The target is a bacterial BrnT family toxin.

Target sequence: MLFEWDELKNLRNVQKHGISFEDAARIFEQPALTYFDRGGPYGEDRYIAIGFVGGTLATVVFVQRGEQLTRIISARKATRQEERQYERGY

Starting minibinder sequence: DDEAEMEALVAKLDAGELSEAEAKELIKLLTKFVVRVFKKYKNNPAKRQKALMFFYKVLLKLRRRFGKKMARRGIEELDKALKKLEAQ

This is the structural model for those sequences.
Amino acid sequence: MLFEWDELKNLRNVQKHGISFEDAARIFEQPALTYFDRGGPYGEDRYIAIGFVGGTLATVVFVQRGEQLTRIISARKATRQEERQYERGY
Amino acid sequence: DDEAEMEALVAKLDAGELSEAEAKELIKLLTKFVVRVFKKYKNNPAKRQKALMFFYKVLLKLRRRFGKKMARRGIEELDKALKKLEAQ
């Protein structure tokens, strides 16, 4: 699986959330709760992955581009509600 | 019996009675459990996935109580054990 992202957004994500997209991509190497994001009308389908990035439970937003290319859009700490979803297996 | 000890420590964690030393021991026991499942069920990905999910669910409880350094310890210990298993 290959990953891509906007490097300026990556830098902003580190500044705002303390998570690089390089590190966020590793969420796919471990069990993660993944589902279709249904938040409003978007130009492209977005997905959510919830799982550990280092010692932090994180929420990663991504788009699947083609066969084996994943575009990372954002990464942040999981909310308390997202932690409960992860515990239940959703 | 490692599984009995593991379950007892999980119960202590759920009761809010687990010490930091016991948390480190629990990580070791959880890691051993995952390795045993991976060895026993090489031809059953679903059982291996369930063991991993159990590990990470307990790890989230450890993260909440002891902070991110304890959770990172668990992730690193599991990674090391699984890489060693793959090299065999």

All structures and binding effects described here come from computation, with none measured in an experiment.

What does Tyr56Ser do to the starting design, our first baseline? Binder Tyr56, in helix 3, rests against the target's Gln30, Pro31 and Phe52. This design is expected to be a much weaker binder. It has no reliable modelled position on the target, probably because serine is too small to replace the ring's broad contact with the proline and phenylalanine.

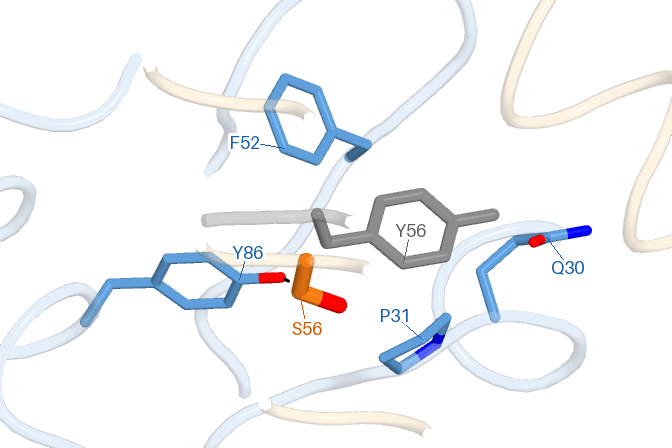
Tyr56Ser near the target's Gln30, Pro31 and Phe52, with the old side chain in gray, the new one in orange and target residues in blue. The close-ups each come from a single predicted structure, whose polar contacts are dashed; the text goes by what most predictions agree on, which may be fewer bonds.

How does Tyr56Gln fare, putting a longer polar side chain at that same contact with the target's Gln30, Pro31 and Phe52? Again, a much weaker binder is expected. The model cannot place it with confidence, which suggests that length and hydrogen-bonding ability do not make up for the ring.

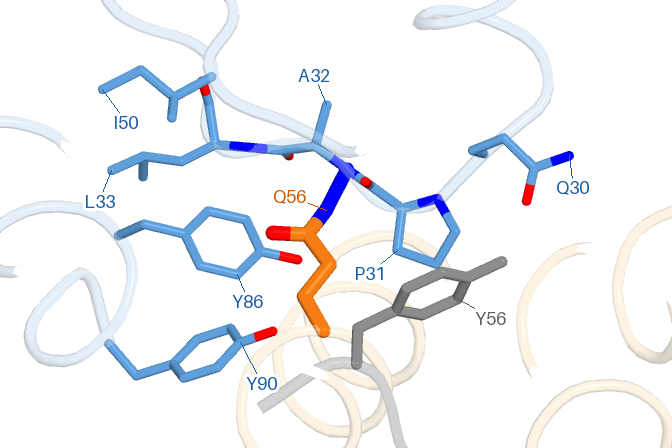
Tyr56Gln with target residues including Gln30, Pro31 and Tyr86.

What follows from Ala71Trp in binder helix 4, where the alanine lies against the target's loop residue Gly55? The result is expected to be a far weaker binder, with no dependable bound arrangement. Glycine lets a helix come close to the target's backbone, and tryptophan is probably too bulky for that gap.

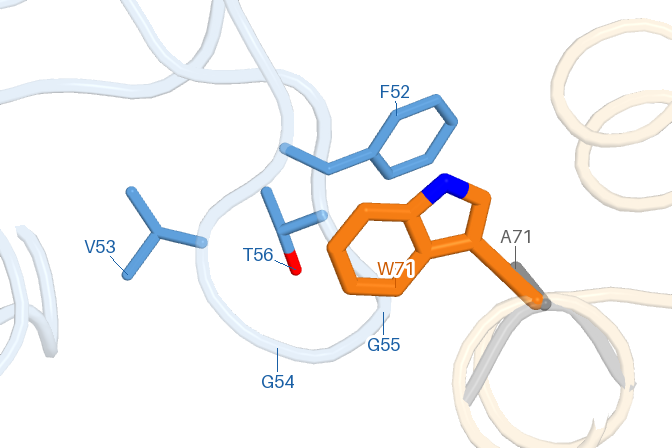
Ala71Trp laid onto the baseline's pose, beside target residues Phe52, Gly54 and Gly55.

What is the effect of Arg64Tyr, given that this helix 3 arginine forms salt bridges with the target's Glu83 and Glu87? We expect a much weaker binder, and its docking is uncertain. Tyrosine cannot form those salt bridges, and its rigid ring may sit poorly beside the acidic target helix. This design cannot separate the two causes.

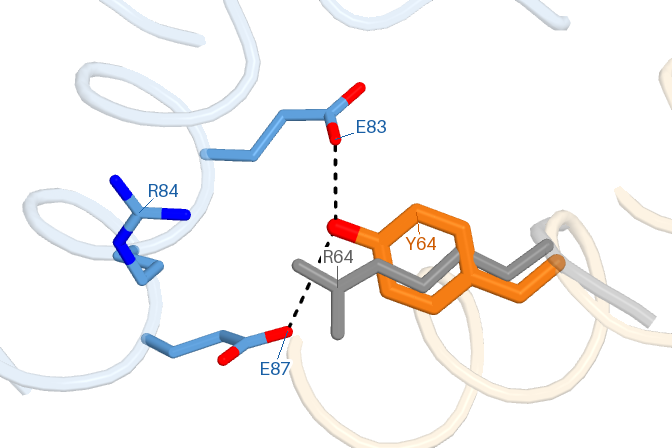
Tyrosine in place of the binder's Arg64, near the target's Glu83, Arg84 and Glu87.

What about Leu60Phe? Binder Leu60, also in helix 3, touches the target's Phe52, Glu83 and Glu87. This design is expected to be a stronger binder, and it becomes the baseline. Phenylalanine keeps those contacts and also reaches the target's Leu57 and Tyr86, so it likely fills the space between strand and helix more completely. The gain comes even though binder Arg64 loses its salt bridge to Glu83.

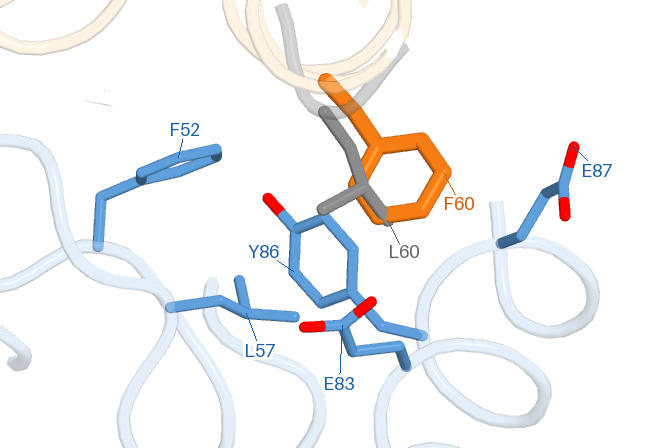
Leu60Phe among the target's Phe52, Leu57, Glu83, Tyr86 and Glu87.

How does Leu52Glu compare with this baseline? The binder's Leu52 sits in helix 3, against the target's Pro31. A weaker binder is expected, so leucine stays. Glutamate still touches the proline, but binder Ala71 loses contact with target Gly55. A charged group is probably a poorer partner for the nonpolar proline ring, and the target's nearby Glu29 may repel it.

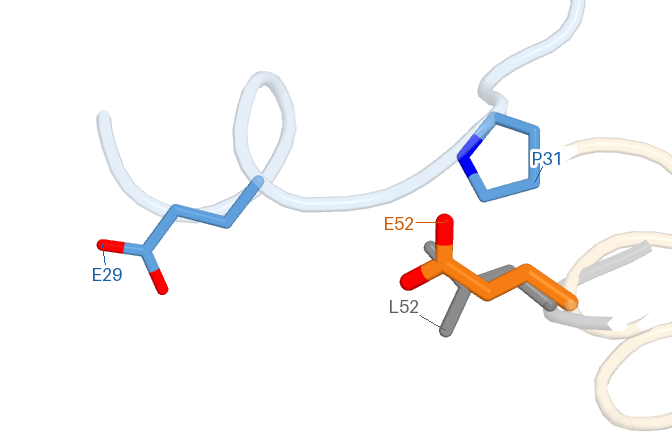
Leu52Glu beside the target's Glu29 and Pro31.

What happens with Arg63Lys? In the baseline, this helix 3 arginine lies along the target's Phe52 and makes a salt bridge with its Glu83. The design is expected to be about as strong a binder as before, and the baseline is unchanged. Lysine preserves both interactions, presumably because it too has a hydrocarbon stem ending in a positive charge.

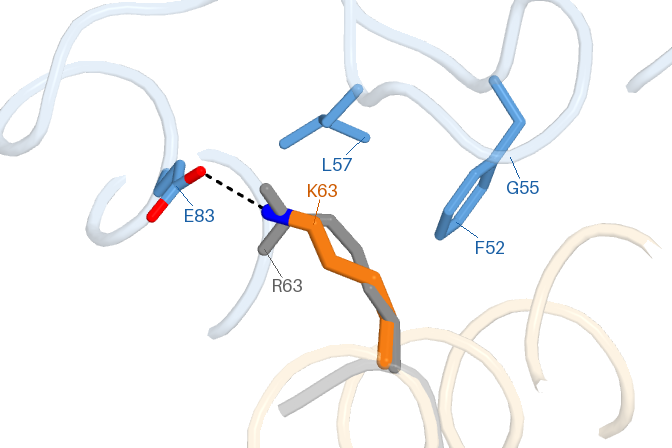
Arg63Lys with the target's Phe52, Gly55, Leu57 and Glu83.

What comes of Arg72Tyr, at a helix 4 position that only grazes the target's Gly54 and Gly55? This one is expected to be a weaker binder and is set aside. The tyrosine settles against Gly54, but that firmer contact brings no predicted benefit. The contacts do not explain the loss.

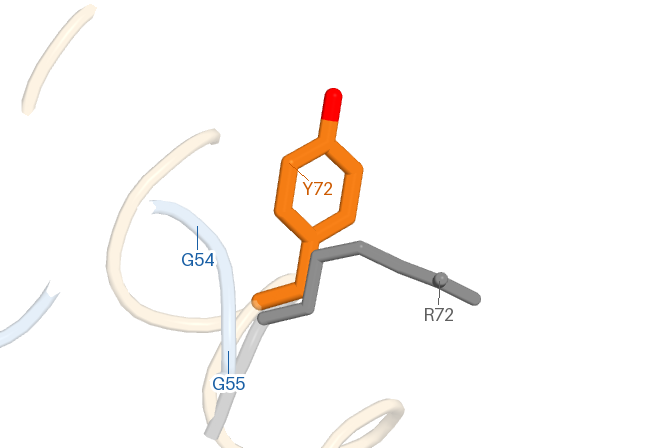
Arg72Tyr next to the target's Gly54 and Gly55.

How does Ile75Val affect the design, where the helix 4 isoleucine meets the target's Phe52 and Gly54? The expectation is a stronger binder, and Val75 joins Phe60 in the baseline. Valine keeps the contact with Phe52 and, in this model, no longer touches Gly54. Being one carbon smaller, it may let the helix seat more comfortably against the loop, though the contacts alone do not establish why it helps.

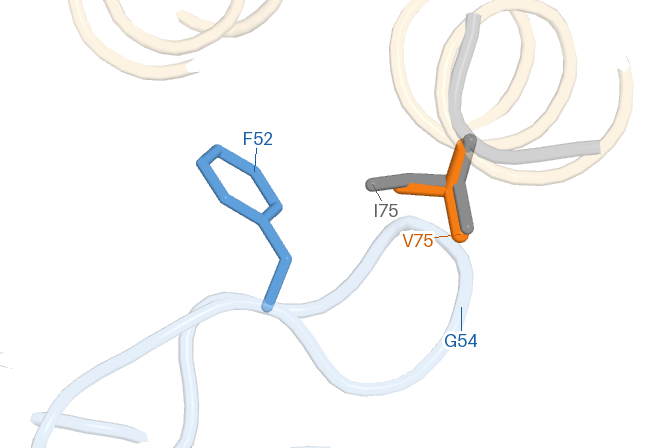
Ile75Val beside the target's Phe52 and Gly54.

What does Ala71Glu do, now that the binder's alanine touches both Phe52 and Gly55 on the target? It is expected to make a much weaker binder, for which no trustworthy complex emerges. Glutamate would push a larger, charged group into a close contact with a ring and a backbone. Together with the tryptophan result, this suggests that the position needs a small side chain.

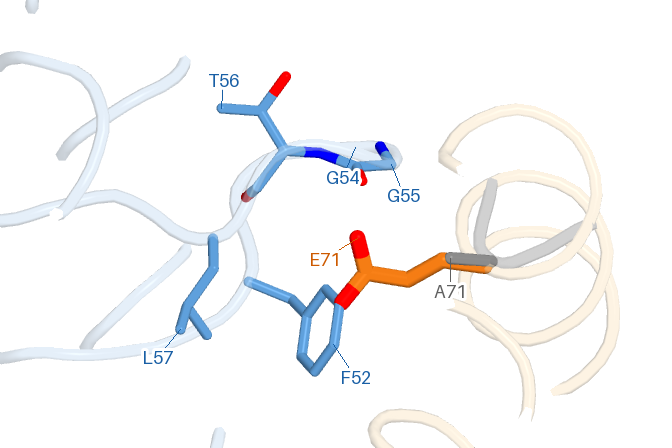
Ala71Glu laid onto the baseline's pose, near the target's Phe52, Gly54, Gly55 and Leu57.

What is the result of Leu59Met, which exchanges one nonpolar side chain for another where binder helix 3 meets the target's Phe52? The design is expected to be a weaker binder, and leucine is retained. Methionine still touches Phe52, but binder Ala71 comes away from both Phe52 and Gly55. The longer, unbranched side chain may disturb how the two binder helices sit together on the target.

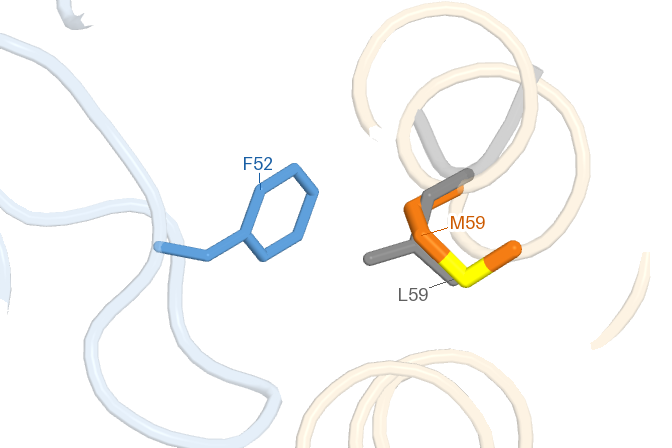
Leu59Met next to the target's Phe52.

How does Tyr56Leu perform, placing an aliphatic side chain where the binder's tyrosine meets the target's Gln30, Pro31 and Phe52? A far weaker binder is expected, and the model finds no convincing way to dock it. Since serine and glutamine also fall short, neither polarity nor hydrophobicity alone seems sufficient. The size and flat shape of tyrosine are probably what matter.

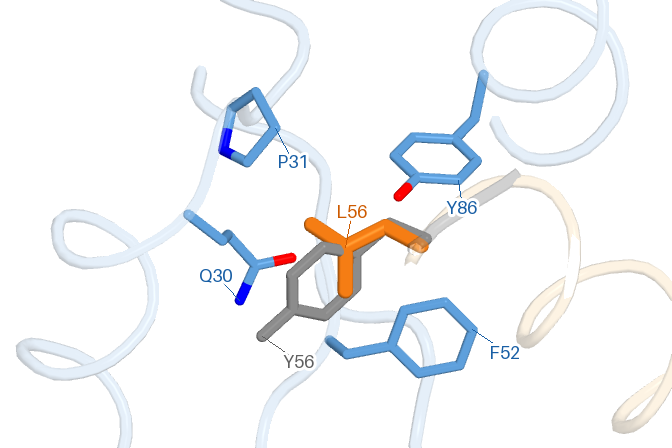
Tyr56Leu laid onto the baseline's pose, with the target's Gln30, Pro31, Phe52 and Tyr86.

What happens with Arg63Tyr, at the binder arginine that touches the target's Phe52 and pairs with its Glu83? This design is expected to be a stronger binder and becomes the baseline, carrying Phe60, Tyr63 and Val75. The salt bridge is gone, but tyrosine contacts both Phe52 and Leu57, and binder Arg72 gains a contact with target Gly55. Covering more of the nonpolar patch appears to be worth more than the charge pair that arginine or lysine supplies.

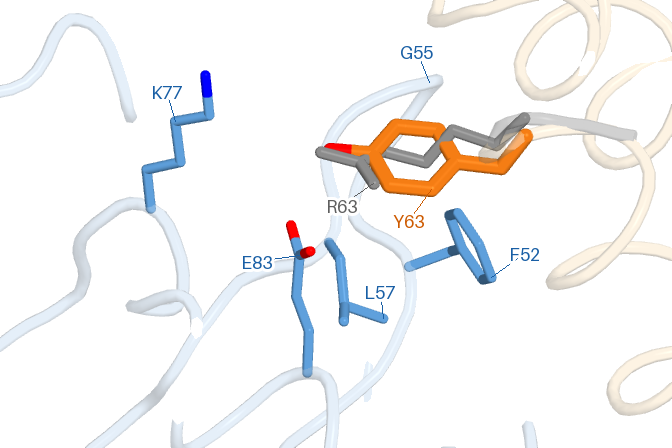
Arg63Tyr among the target's Phe52, Gly55, Leu57, Lys77 and Glu83.

What follows if Tyr63Leu replaces that binder ring, which spans the target's Phe52 and Leu57? We expect a much weaker binder, so tyrosine remains. Leucine touches Phe52 but misses Leu57. Binder Ala71 also loses its contact with Phe52, and binder Arg72 its contact with Gly55. Leucine seems to offer neither the reach of tyrosine nor the compensating salt bridge of arginine and lysine.

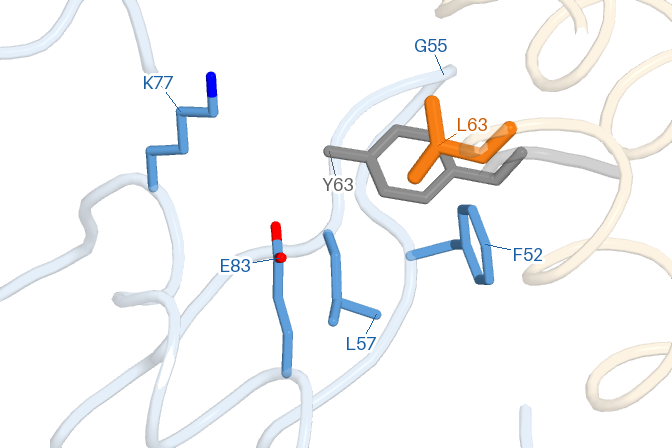
Tyr63Leu near the target's Phe52, Leu57 and Glu83.

How does Arg72Phe fare, with the binder's arginine now resting against the target's Gly54 and Gly55? The design is expected to be neither a stronger nor a weaker binder, and Arg72 is kept. Phenylalanine touches the same glycines, which have no side chains to reward a ring. Tyrosine did worse here, but on a different baseline, so its hydroxyl cannot be singled out as the cause.

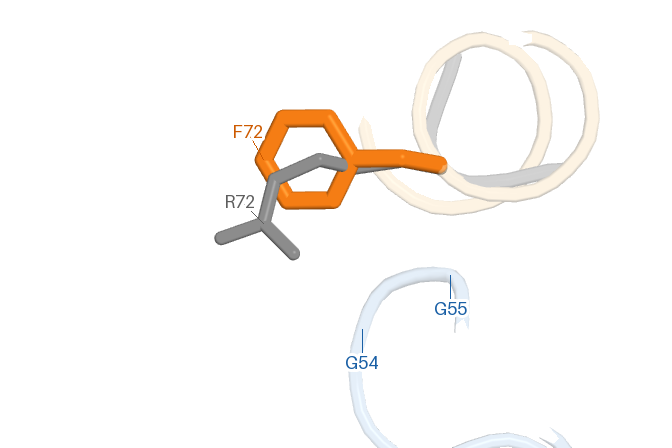
Arg72Phe beside the target's Gly54 and Gly55.

What is the effect of Arg64Gln, where the binder's arginine has a salt bridge to the target's Glu87? A binder of about equal strength is expected, leaving the baseline as it is. Glutamine only brushes Glu87, and binder Arg72 loses its contact with target Gly55. The salt bridge thus seems dispensable in this baseline. The earlier loss with tyrosine may reflect its bulky ring, or a greater reliance on Arg64 in the starting design.

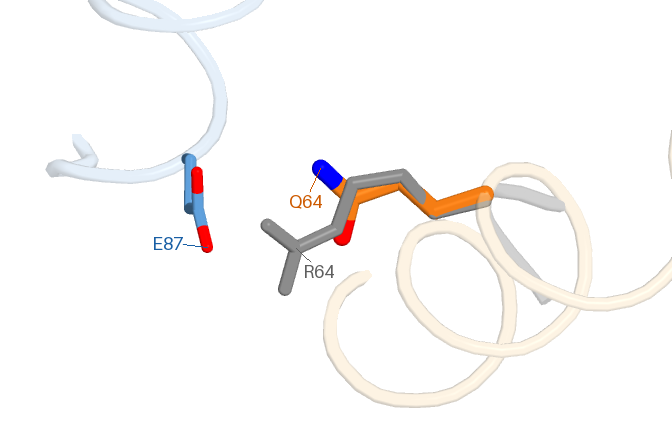
Arg64Gln near the target's Glu87.

What does Tyr56Ser do in a baseline that carries Phe60, Tyr63 and Val75? Binder Tyr56 still lies against the target's Gln30, Pro31 and Phe52. As before, the design is expected to be a much weaker binder, and its placement is unreliable. The gains elsewhere apparently cannot make up for removing this ring.

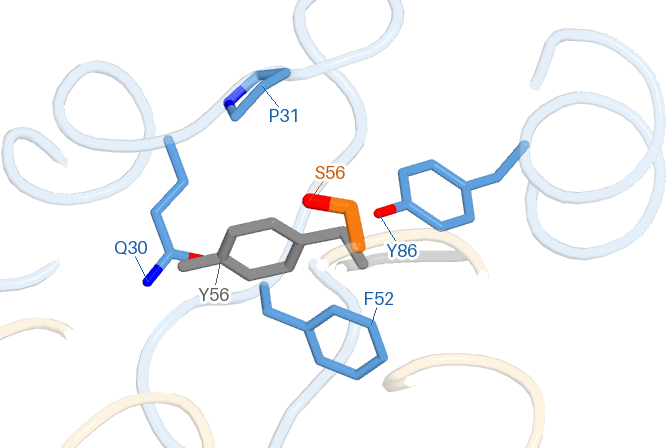
Tyr56Ser with the target's Gln30, Pro31, Phe52 and Tyr86.

What comes of Phe60Glu, where the binder's ring touches the target's Phe52, Leu57, Glu83, Tyr86 and Glu87? The result is expected to be a far weaker binder, and the model settles on no credible complex. Glutamate likely gives up the nonpolar contacts that leucine makes and phenylalanine extends, while bringing a negative charge close to the target's glutamates.

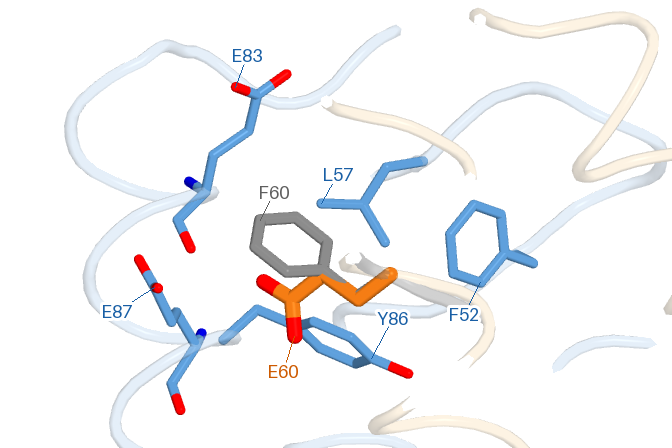
Phe60Glu laid onto the baseline's pose, among the target's Phe52, Leu57, Glu83, Tyr86 and Glu87.

The best design overall carries Leu60Phe, Arg63Tyr and Ile75Val. It is expected to be a much stronger binder than the starting design, and its interface is predicted with confidence.

Final minibinder sequence: DDEAEMEALVAKLDAGELSEAEAKELIKLLTKFVVRVFKKYKNNPAKRQKALMFFYKVLFKLYRRFGKKMARRGVEELDKALKKLEAQ

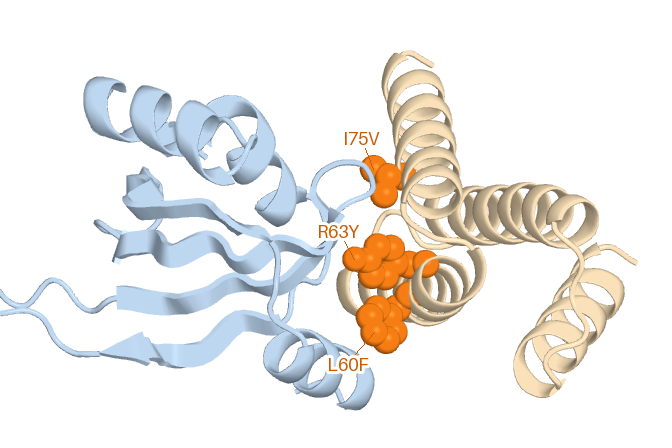
The whole final complex, with the target in pale blue, the binder in pale orange and the side chains that differ from the start as orange spheres.

The predictions favor a binder that surrounds the target's Phe52 with closely fitted, largely nonpolar side chains. Aromatic residues on binder helix 3 carry the interface: Tyr56 bridges the target's Gln30 and Pro31 to Phe52, Phe60 fills the space toward Leu57 and Tyr86, and Tyr63 covers Phe52 and Leu57. Beside them, leucine is preferred to glutamate at binder position 52 and to methionine at position 59. Where helix 4 approaches the target's Phe52 and glycine loop, the predictions favor compact side chains, with alanine at position 71 and valine at 75.

Salt bridges appear to matter less. Binder position 64 accepts arginine or glutamine in the improved design, and position 72 accepts arginine or phenylalanine, while tyrosine is disfavored at both on earlier baselines. In the final model, binder Asp79 pairs with the target's Arg26 but lies near its Glu29, and binder Lys83 sits near the like-charged Arg26; neither binder position is tested. The changes to avoid, by these predictions, are replacing the ring at binder position 56, shrinking Tyr63 to leucine, enlarging Ala71, and placing a negative charge at position 52, 60 or 71.